Student: The target is a bacterial CBS domain-containing protein, and these are the two sequences.
Target: MADPYRKESIMLTVSQLLTNKRTWNEGDFGSNRIERLHTISQACTTLDAARLMNEHRVGSLIVTDGFDDMCGIITERDILTRVIAEERSPIETPVSRVMTREVISCSSTTKLSAVRSMMKDKRIRHIPVIDDGSIVGIISIGDLNAANNADLSIEVKSMREYITQG
Starting nanobody: QVQLVESGGGLVQAGGSLRLSCAASGFTVSTYNMHWYRQAPGKEREWVAAIRSKNGETHYADSVKGRFTISRDNAKNTVYLQMNSLKPEDTAVYYCNVRLITPGGIFTQYWGQGTQVTVSA
All structures here are modelled, and whether a change raises, lowers or preserves binding was judged by computation, not by measurement.

Student: The first candidate makes one substitution in the binder's CDR3, I101→L, counting residues straight along the chain. Does swapping one nonpolar side chain for its isomer matter?

Tutor: Yes, the predicted effect is positive, and L101 is carried forward. In the starting design, I101 lies against the target's S105, C106 and I130. L101 keeps all three neighbors and adds the target's S107. Elsewhere, the binder's Y32 gains contact with G133, while R52 loses a hydrogen bond to S134 and F107 loses contact with C71. The likely reason for the gain is that leucine spreads its nonpolar surface a little further along this strand.

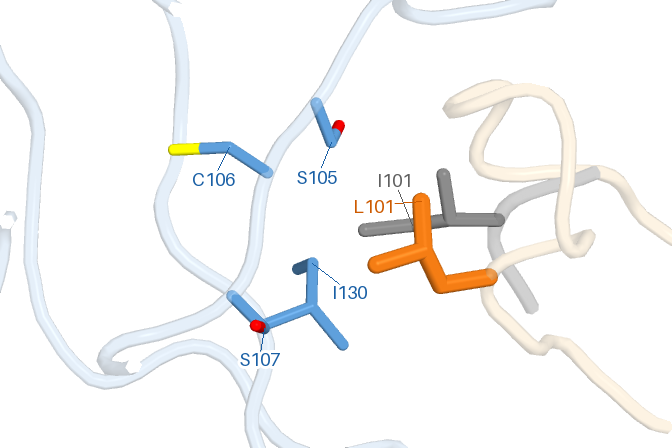
I101→L in close-up, with the old side chain in gray, the new one in orange and target residues S105, C106, S107 and I130 in blue. The close-ups each come from a single predicted structure, whose polar contacts are dashed; the description keeps to bonds found in a majority of the models.

Student: Next come two asparagines together: T31→N in CDR1 and R52→N in CDR2. What happens?

Tutor: This candidate is predicted to impair binding severely, so the best design so far stays as it is. T31 only grazes the target's D132, and R52 sits lightly beside F67 and D68. For the variant, the model finds no well-defined placement, so there are no new contacts to compare. One plausible factor is the loss of arginine's positive charge near an acidic stretch of the target, but the two changes were made together and neither can be blamed alone.

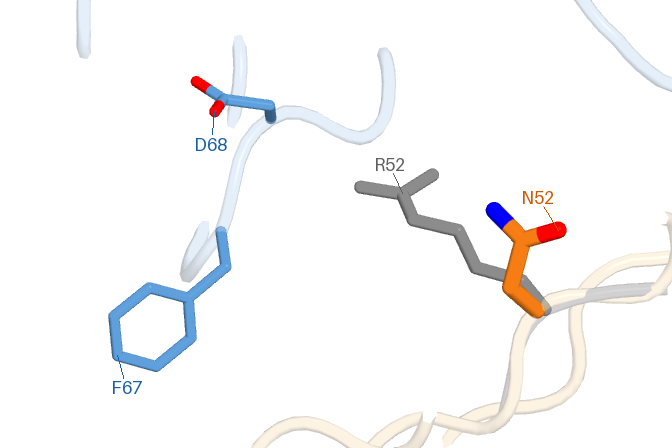
R52→N laid onto the earlier design's pose, with target residues F67 and D68.

Student: The third candidate pairs N33→V in CDR1 with G105→S in CDR3. One swaps a polar side chain for a nonpolar one, and the other gives a glycine a small side chain.

Tutor: The calculation strongly disfavors the pair, and it is dropped. N33 hydrogen-bonds to the target's D69 and lies against it, while G105 forms a backbone-to-backbone hydrogen bond with the target's S105. The variant has no reliable modelled pose. Valine's side chain cannot hydrogen-bond to D69, which may be part of the problem, though the serine at 105 could contribute too.

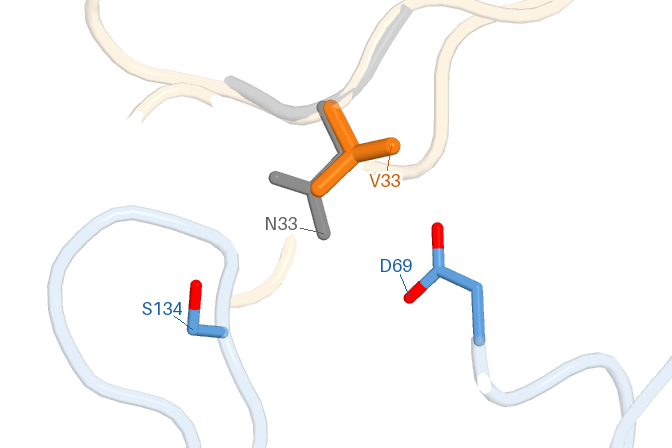
N33→V laid onto the earlier design's pose, with target residues D69 and S134.

Student: Now T28→S in CDR1 and I106→L in CDR3. Both are conservative. Is there any effect?

Tutor: There is, and it is positive: the pair is predicted to improve binding, and both substitutions join the best design so far. Residue 28 has no steady contact with the target before or after. I106 touches the target's E102 and I104, and L106 touches those plus V103. Nearby, Y37 trades its hydrogen bond to D65 for one to Q42, and E44 comes to rest against R97. The added nonpolar contact with V103 may help, but the pair was tested as a unit.

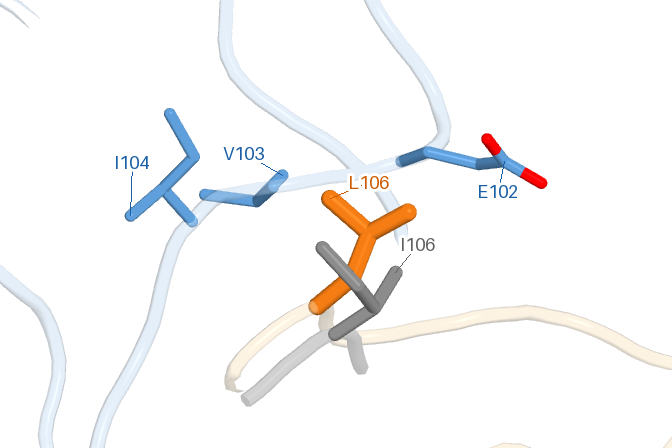
I106→L in close-up, with target residues E102, V103 and I104.

Student: What if R99→S in CDR3 is combined with L106→I, which restores the original isoleucine?

Tutor: The predicted effect is strongly negative, and neither change is kept. R99 forms a salt bridge with the target's D65, hydrogen-bonds to the backbone of M70 and touches C71; S99 merely brushes M70 and G133. I106 keeps E102 but loses V103 and I104. H35 also loses its hydrogen bond to D69 and W47 its contact with D65, although R52 gains a salt bridge with D69. It is tempting to blame the lost R99 salt bridge, but this candidate alone cannot show that.

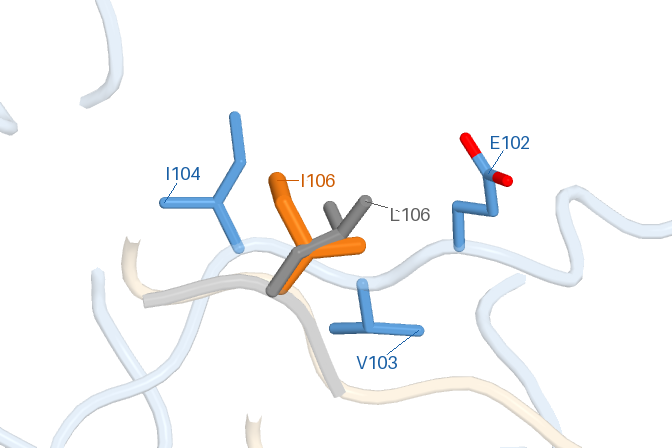
L106→I in close-up, with target residues E102, V103 and I104.

Student: Here are two methionines: N33→M in CDR1 and E57→M in CDR2. Can a long, flexible nonpolar side chain serve at either position?

Tutor: Not according to the calculation, which disfavors this candidate by a wide margin. The best design so far is unchanged. Its N33 touches the target's F67 and hydrogen-bonds to D69 and S134, while E57 makes only slight contact with F67. The variant's placement is too uncertain to read contacts from. Methionine cannot replace asparagine's hydrogen bonds, which is a reasonable partial explanation, with E57→M still a possible contributor.

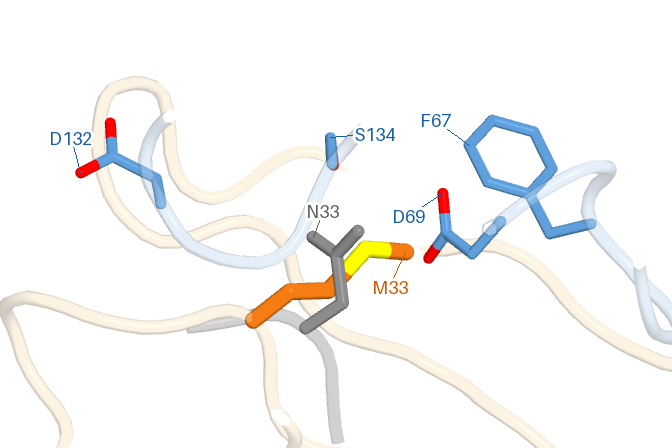
N33→M in close-up, with target residues F67, D69, D132 and S134.

Student: The next candidate changes neighbors in CDR1, Y32→K and N33→G. Might a lysine do well near the target's acidic residues?

Tutor: This pair is predicted to impair binding greatly, and it is not carried forward. Y32 rests on the target's D132 and G133, and N33 again supplies the hydrogen bonds to D69 and S134. No dependable pose emerges for the variant, so any attraction between K32 and D132 cannot be confirmed. Glycine has no side chain with which to make N33's hydrogen bonds, and the new positive charge evidently does not make up for whatever the pair loses.

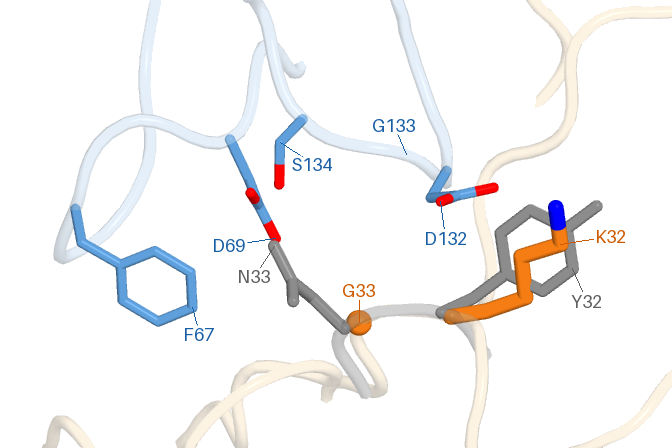
Y32→K and N33→G in close-up, with target residues F67, D69, D132, G133 and S134.

Student: Now two CDR3 substitutions: G105→Y, which adds a large ring, and F107→S, which removes one.

Tutor: The calculation comes down heavily against them, and both are discarded. G105 offers its backbone hydrogen bond to the target's S105. F107 lies among M70, V103, I130 and G133, and its backbone bonds to that of V103. The variant's pose is not resolved. Small, polar serine is a poor substitute for phenylalanine in a largely nonpolar spot, though the bulky tyrosine next door may do harm as well.

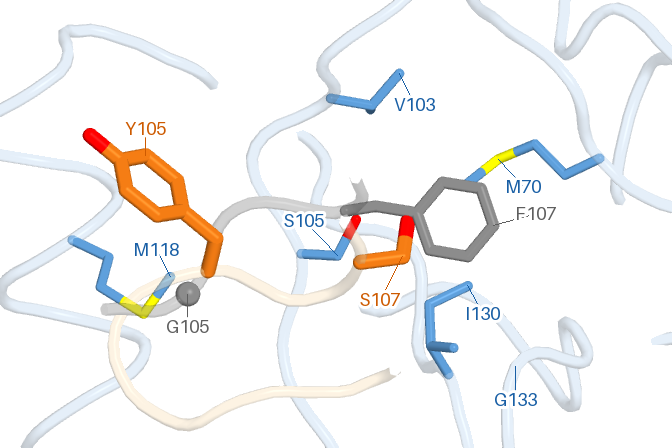
G105→Y and F107→S laid onto the earlier design's pose, with target residues M70, V103, S105, M118, I130 and G133.

Student: What about Y32→Q in CDR1 with R99→G in CDR3? That gives up an aromatic ring and a positive charge.

Tutor: The pair is favored by the calculation, and both substitutions are carried forward. Q32 still touches the target's D132 but leaves G133. G99 gives up R99's salt bridge with D65, its hydrogen bond to the M70 backbone and its contact with C71, keeping only a faint touch on G133. In return, N33 now also lies against D69, and T108 hydrogen-bonds to the backbone of R101. Three smaller contacts disappear: T31 with D132, E44 with R97, and L106 with V103. The contact changes do not clearly explain the gain, but they do show that the R99 salt bridge is not indispensable in the model.

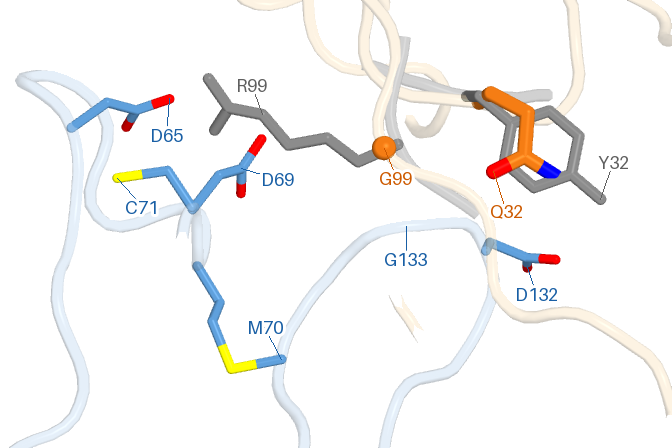
Y32→Q and R99→G in close-up, with target residues D65, D69, M70, C71, D132 and G133.

Student: The next candidate has a single substitution, F107→K in CDR3. Does position 107 accept a charge?

Tutor: The predicted effect is negative, and large, so F107 stays. In the best design so far, it lies against the target's M70 and I130 and pairs backbone to backbone with V103. With lysine there, the model no longer places the binder with confidence. Since nothing else changed, the loss belongs to this substitution. A likely reason is that a charged side chain is poorly suited to nonpolar neighbors.

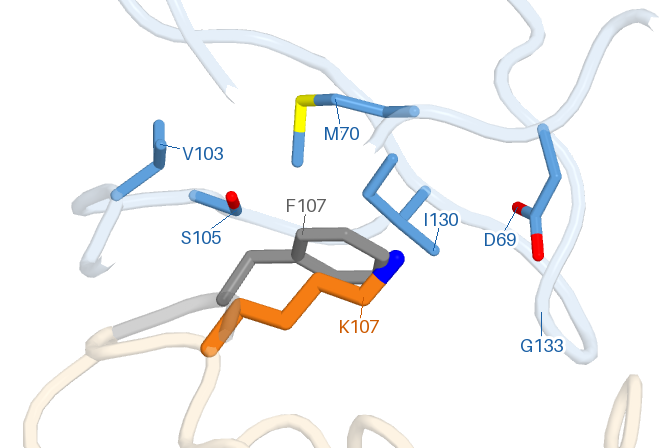
F107→K in close-up, with target residues D69, M70, V103, S105, I130 and G133.

Student: Then S53→D in CDR2 together with L101→I, which returns the starting residue at 101?

Tutor: Binding is predicted to suffer badly, and the pair is rejected. S53 grazes the target's D132, and D53 puts a second negative charge close to it. L101 touches S105, C106 and S107, whereas I101 touches only I130. L106 and F107 each gain V103, but E44 loses P94, and T108 loses both its hydrogen bond to R101 and its contact with E102. Repulsion between like charges is a plausible cause, but the change at 101 may share the blame.

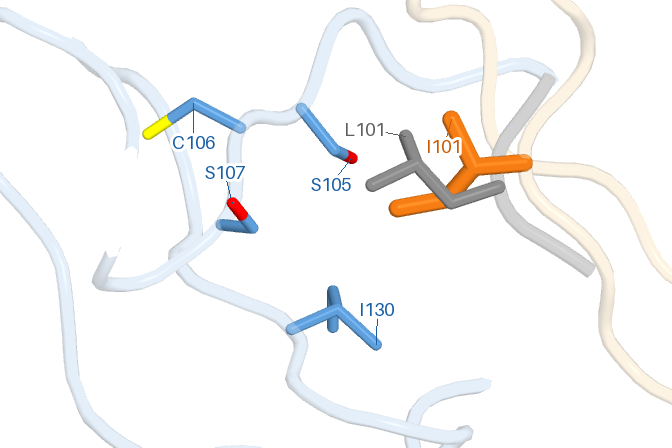
L101→I in close-up, with target residues S105, C106, S107 and I130.

Student: Let me try N33→S in CDR1 with G105→D in CDR3. Serine is at least still polar.

Tutor: Even so, the candidate is strongly disfavored, and the best design so far stands. S33 keeps the hydrogen bond to the target's D69 but loses the one to S134. D105 keeps the backbone pairing with S105 and newly touches M118. F107 gains V103, while T108 loses its hydrogen bond to R101. Serine's shorter side chain may explain the lost S134 bond, but how much each substitution costs is unknown.

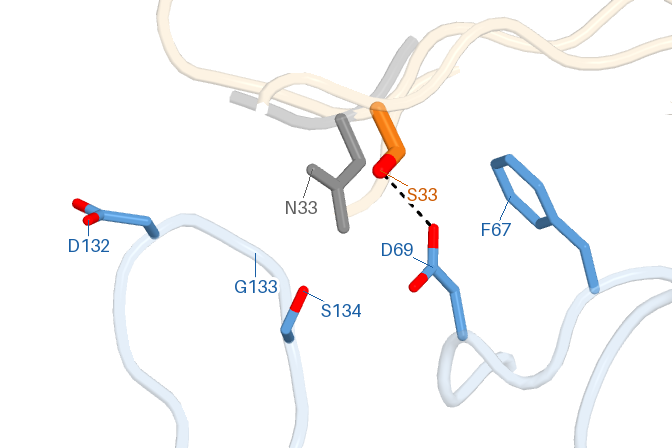
N33→S in close-up, with target residues F67, D69, D132, G133 and S134.

Student: Two more in CDR3: G105→V and T108→H.

Tutor: The calculation predicts a large loss, and neither is adopted. G105 contributes its backbone hydrogen bond to the target's S105; T108 hydrogen-bonds to the backbone of R101 and touches E102. The variant yields no trustworthy pose. Both new side chains are bulkier, so crowding is one possible reason, but the pair cannot be separated.

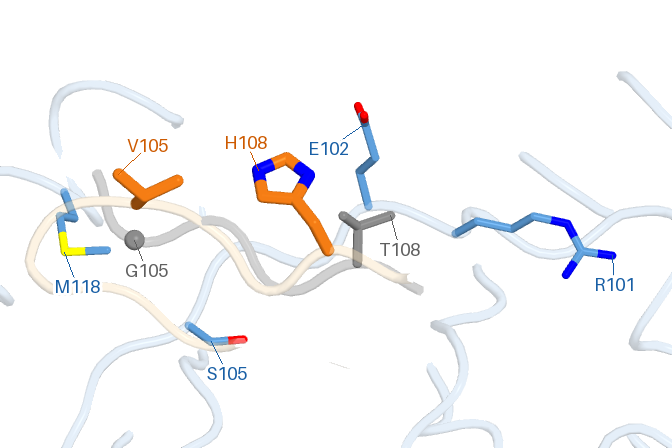
G105→V and T108→H laid onto the earlier design's pose, with target residues R101, E102, S105 and M118.

Student: How does R52→K in CDR2 fare alongside G105→I in CDR3? The first keeps its positive charge.

Tutor: It is predicted to impair binding, plainly though less drastically than the previous pair, and is not kept. R52 touches the target's F67 and hydrogen-bonds to S134. K52 still touches F67, hydrogen-bonds to its backbone and forms a salt bridge with D69, but loses S134. I105 preserves the backbone pairing with S105 and adds M118. T108 loses both R101 and E102, which might account for some of the cost.

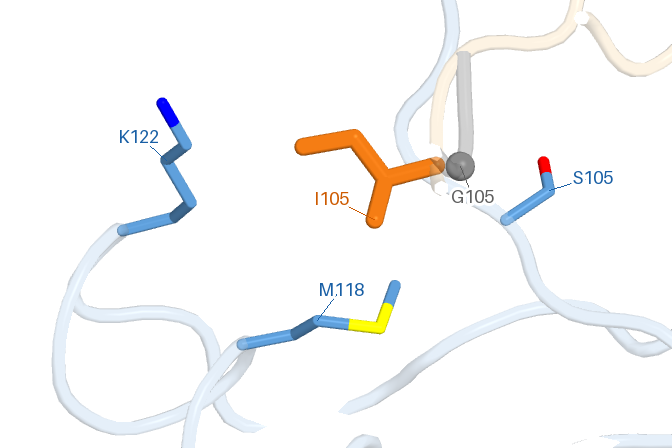
G105→I in close-up, with target residues S105, M118 and K122.

Student: And R52→K again, this time with L106→I?

Tutor: This one is predicted to leave binding essentially unchanged, so it is not carried forward. K52 keeps F67 and gains a salt bridge with the target's D69, in exchange for R52's hydrogen bond to S134. I106 touches the same E102 and I104 as L106. A50 loses its contact with F67. Retaining the positive charge at 52 probably helps here. Next to the previous candidate, this result hints that G105→I was the costlier half there, without proving it.

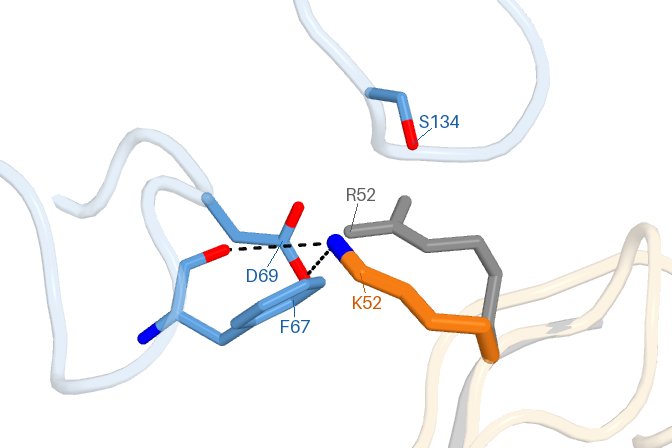
R52→K in close-up, with target residues F67, D69 and S134.

Student: Now S53→R and H59→F, both in CDR2. Could an arginine at 53 exploit the target's D132?

Tutor: It does reach D132 in the model, yet the predicted effect is strongly negative and the pair is dropped. S53 only skims D132, while R53 forms a salt bridge with it and hydrogen-bonds to S134. K54 gains a salt bridge with D132 too, and F59 still touches F67, as H59 did. Against that, E44 loses P94, W47 loses D65, and T108 loses its hydrogen bond to R101. These modest losses do not fully explain so large a drop; new contacts alone do not guarantee a better prediction.

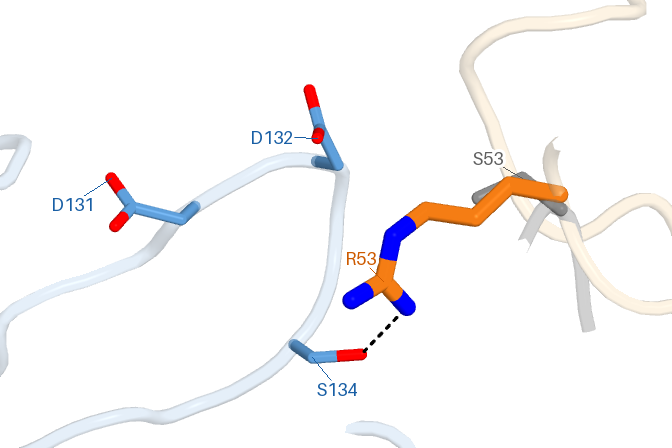
S53→R in close-up, with target residues D131, D132 and S134.

Student: Last, F107→L on its own in CDR3. It stays nonpolar, so is that enough?

Tutor: No, this single substitution is also predicted to impair binding greatly, and F107 is retained. F107 touches the target's M70 and I130 and pairs through its backbone with V103; L107 leaves the model without a settled pose. Nonpolar character alone therefore seems insufficient, and the size or aromaticity of phenylalanine probably matters.

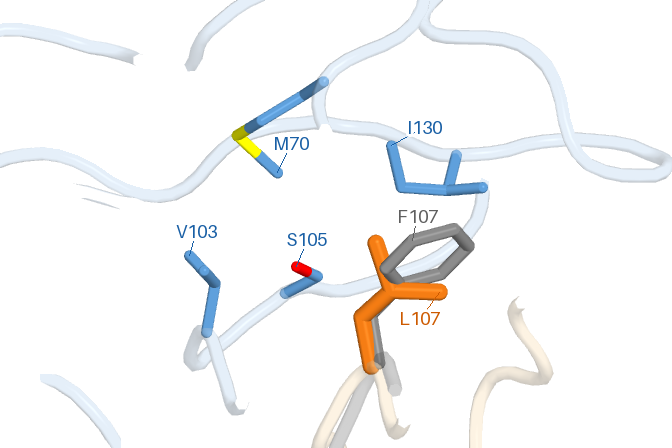
F107→L in close-up, with target residues M70, V103, S105 and I130.

Student: Which design is the overall best?

Tutor: It is the one carrying T28→S, Y32→Q, R99→G, I101→L and I106→L, with a large predicted improvement over the start.
Final design: QVQLVESGGGLVQAGGSLRLSCAASGFSVSTQNMHWYRQAPGKEREWVAAIRSKNGETHYADSVKGRFTISRDNAKNTVYLQMNSLKPEDTAVYYCNVGLLTPGGLFTQYWGQGTQVTVSA

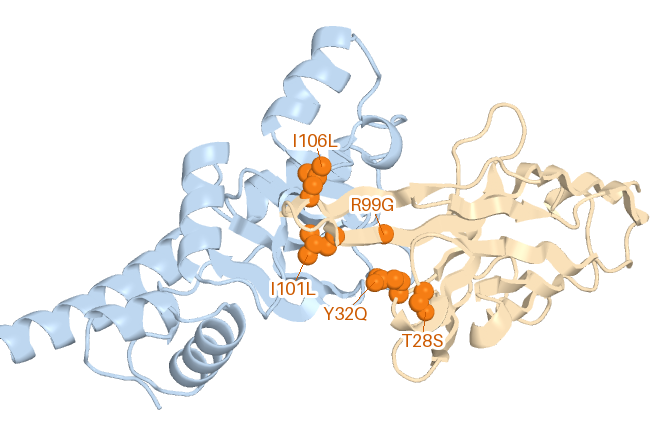
The whole final complex, with the target in pale blue, the binder in pale orange and the side chains that differ from the start as orange spheres.

Student: So what does this target want from a binder?

Tutor: The predictions favor a CDR3 that lies along the target's strands. Position 107 is the clearest case: keep phenylalanine against M70 and I130, since lysine and leucine each fail there alone. At 101, leucine is favored over isoleucine beside S105 and C106. Position 106 suits a branched nonpolar side chain, with the choice between leucine and isoleucine unsettled. Glycine is the safest choice at 105, where every replacement tried belongs to a losing pair.

Around the acidic loops, asparagine at 33 should stay to hydrogen-bond with D69 and S134; valine, methionine, glycine and serine all appear in losing pairs. Position 52 seems to want a positive charge, as arginine or lysine near F67 and D69. Glutamine at 32 and glycine at 99 are accepted together, so an arginine at 99 is not required.

Avoid charged or smaller replacements for F107, and be wary of side chains added at 105. Leave S53 alone as well: aspartate and arginine there both belong to strongly disfavored pairs. Wherever substitutions were tested only together, treat the lesson as a lead to check one change at a time.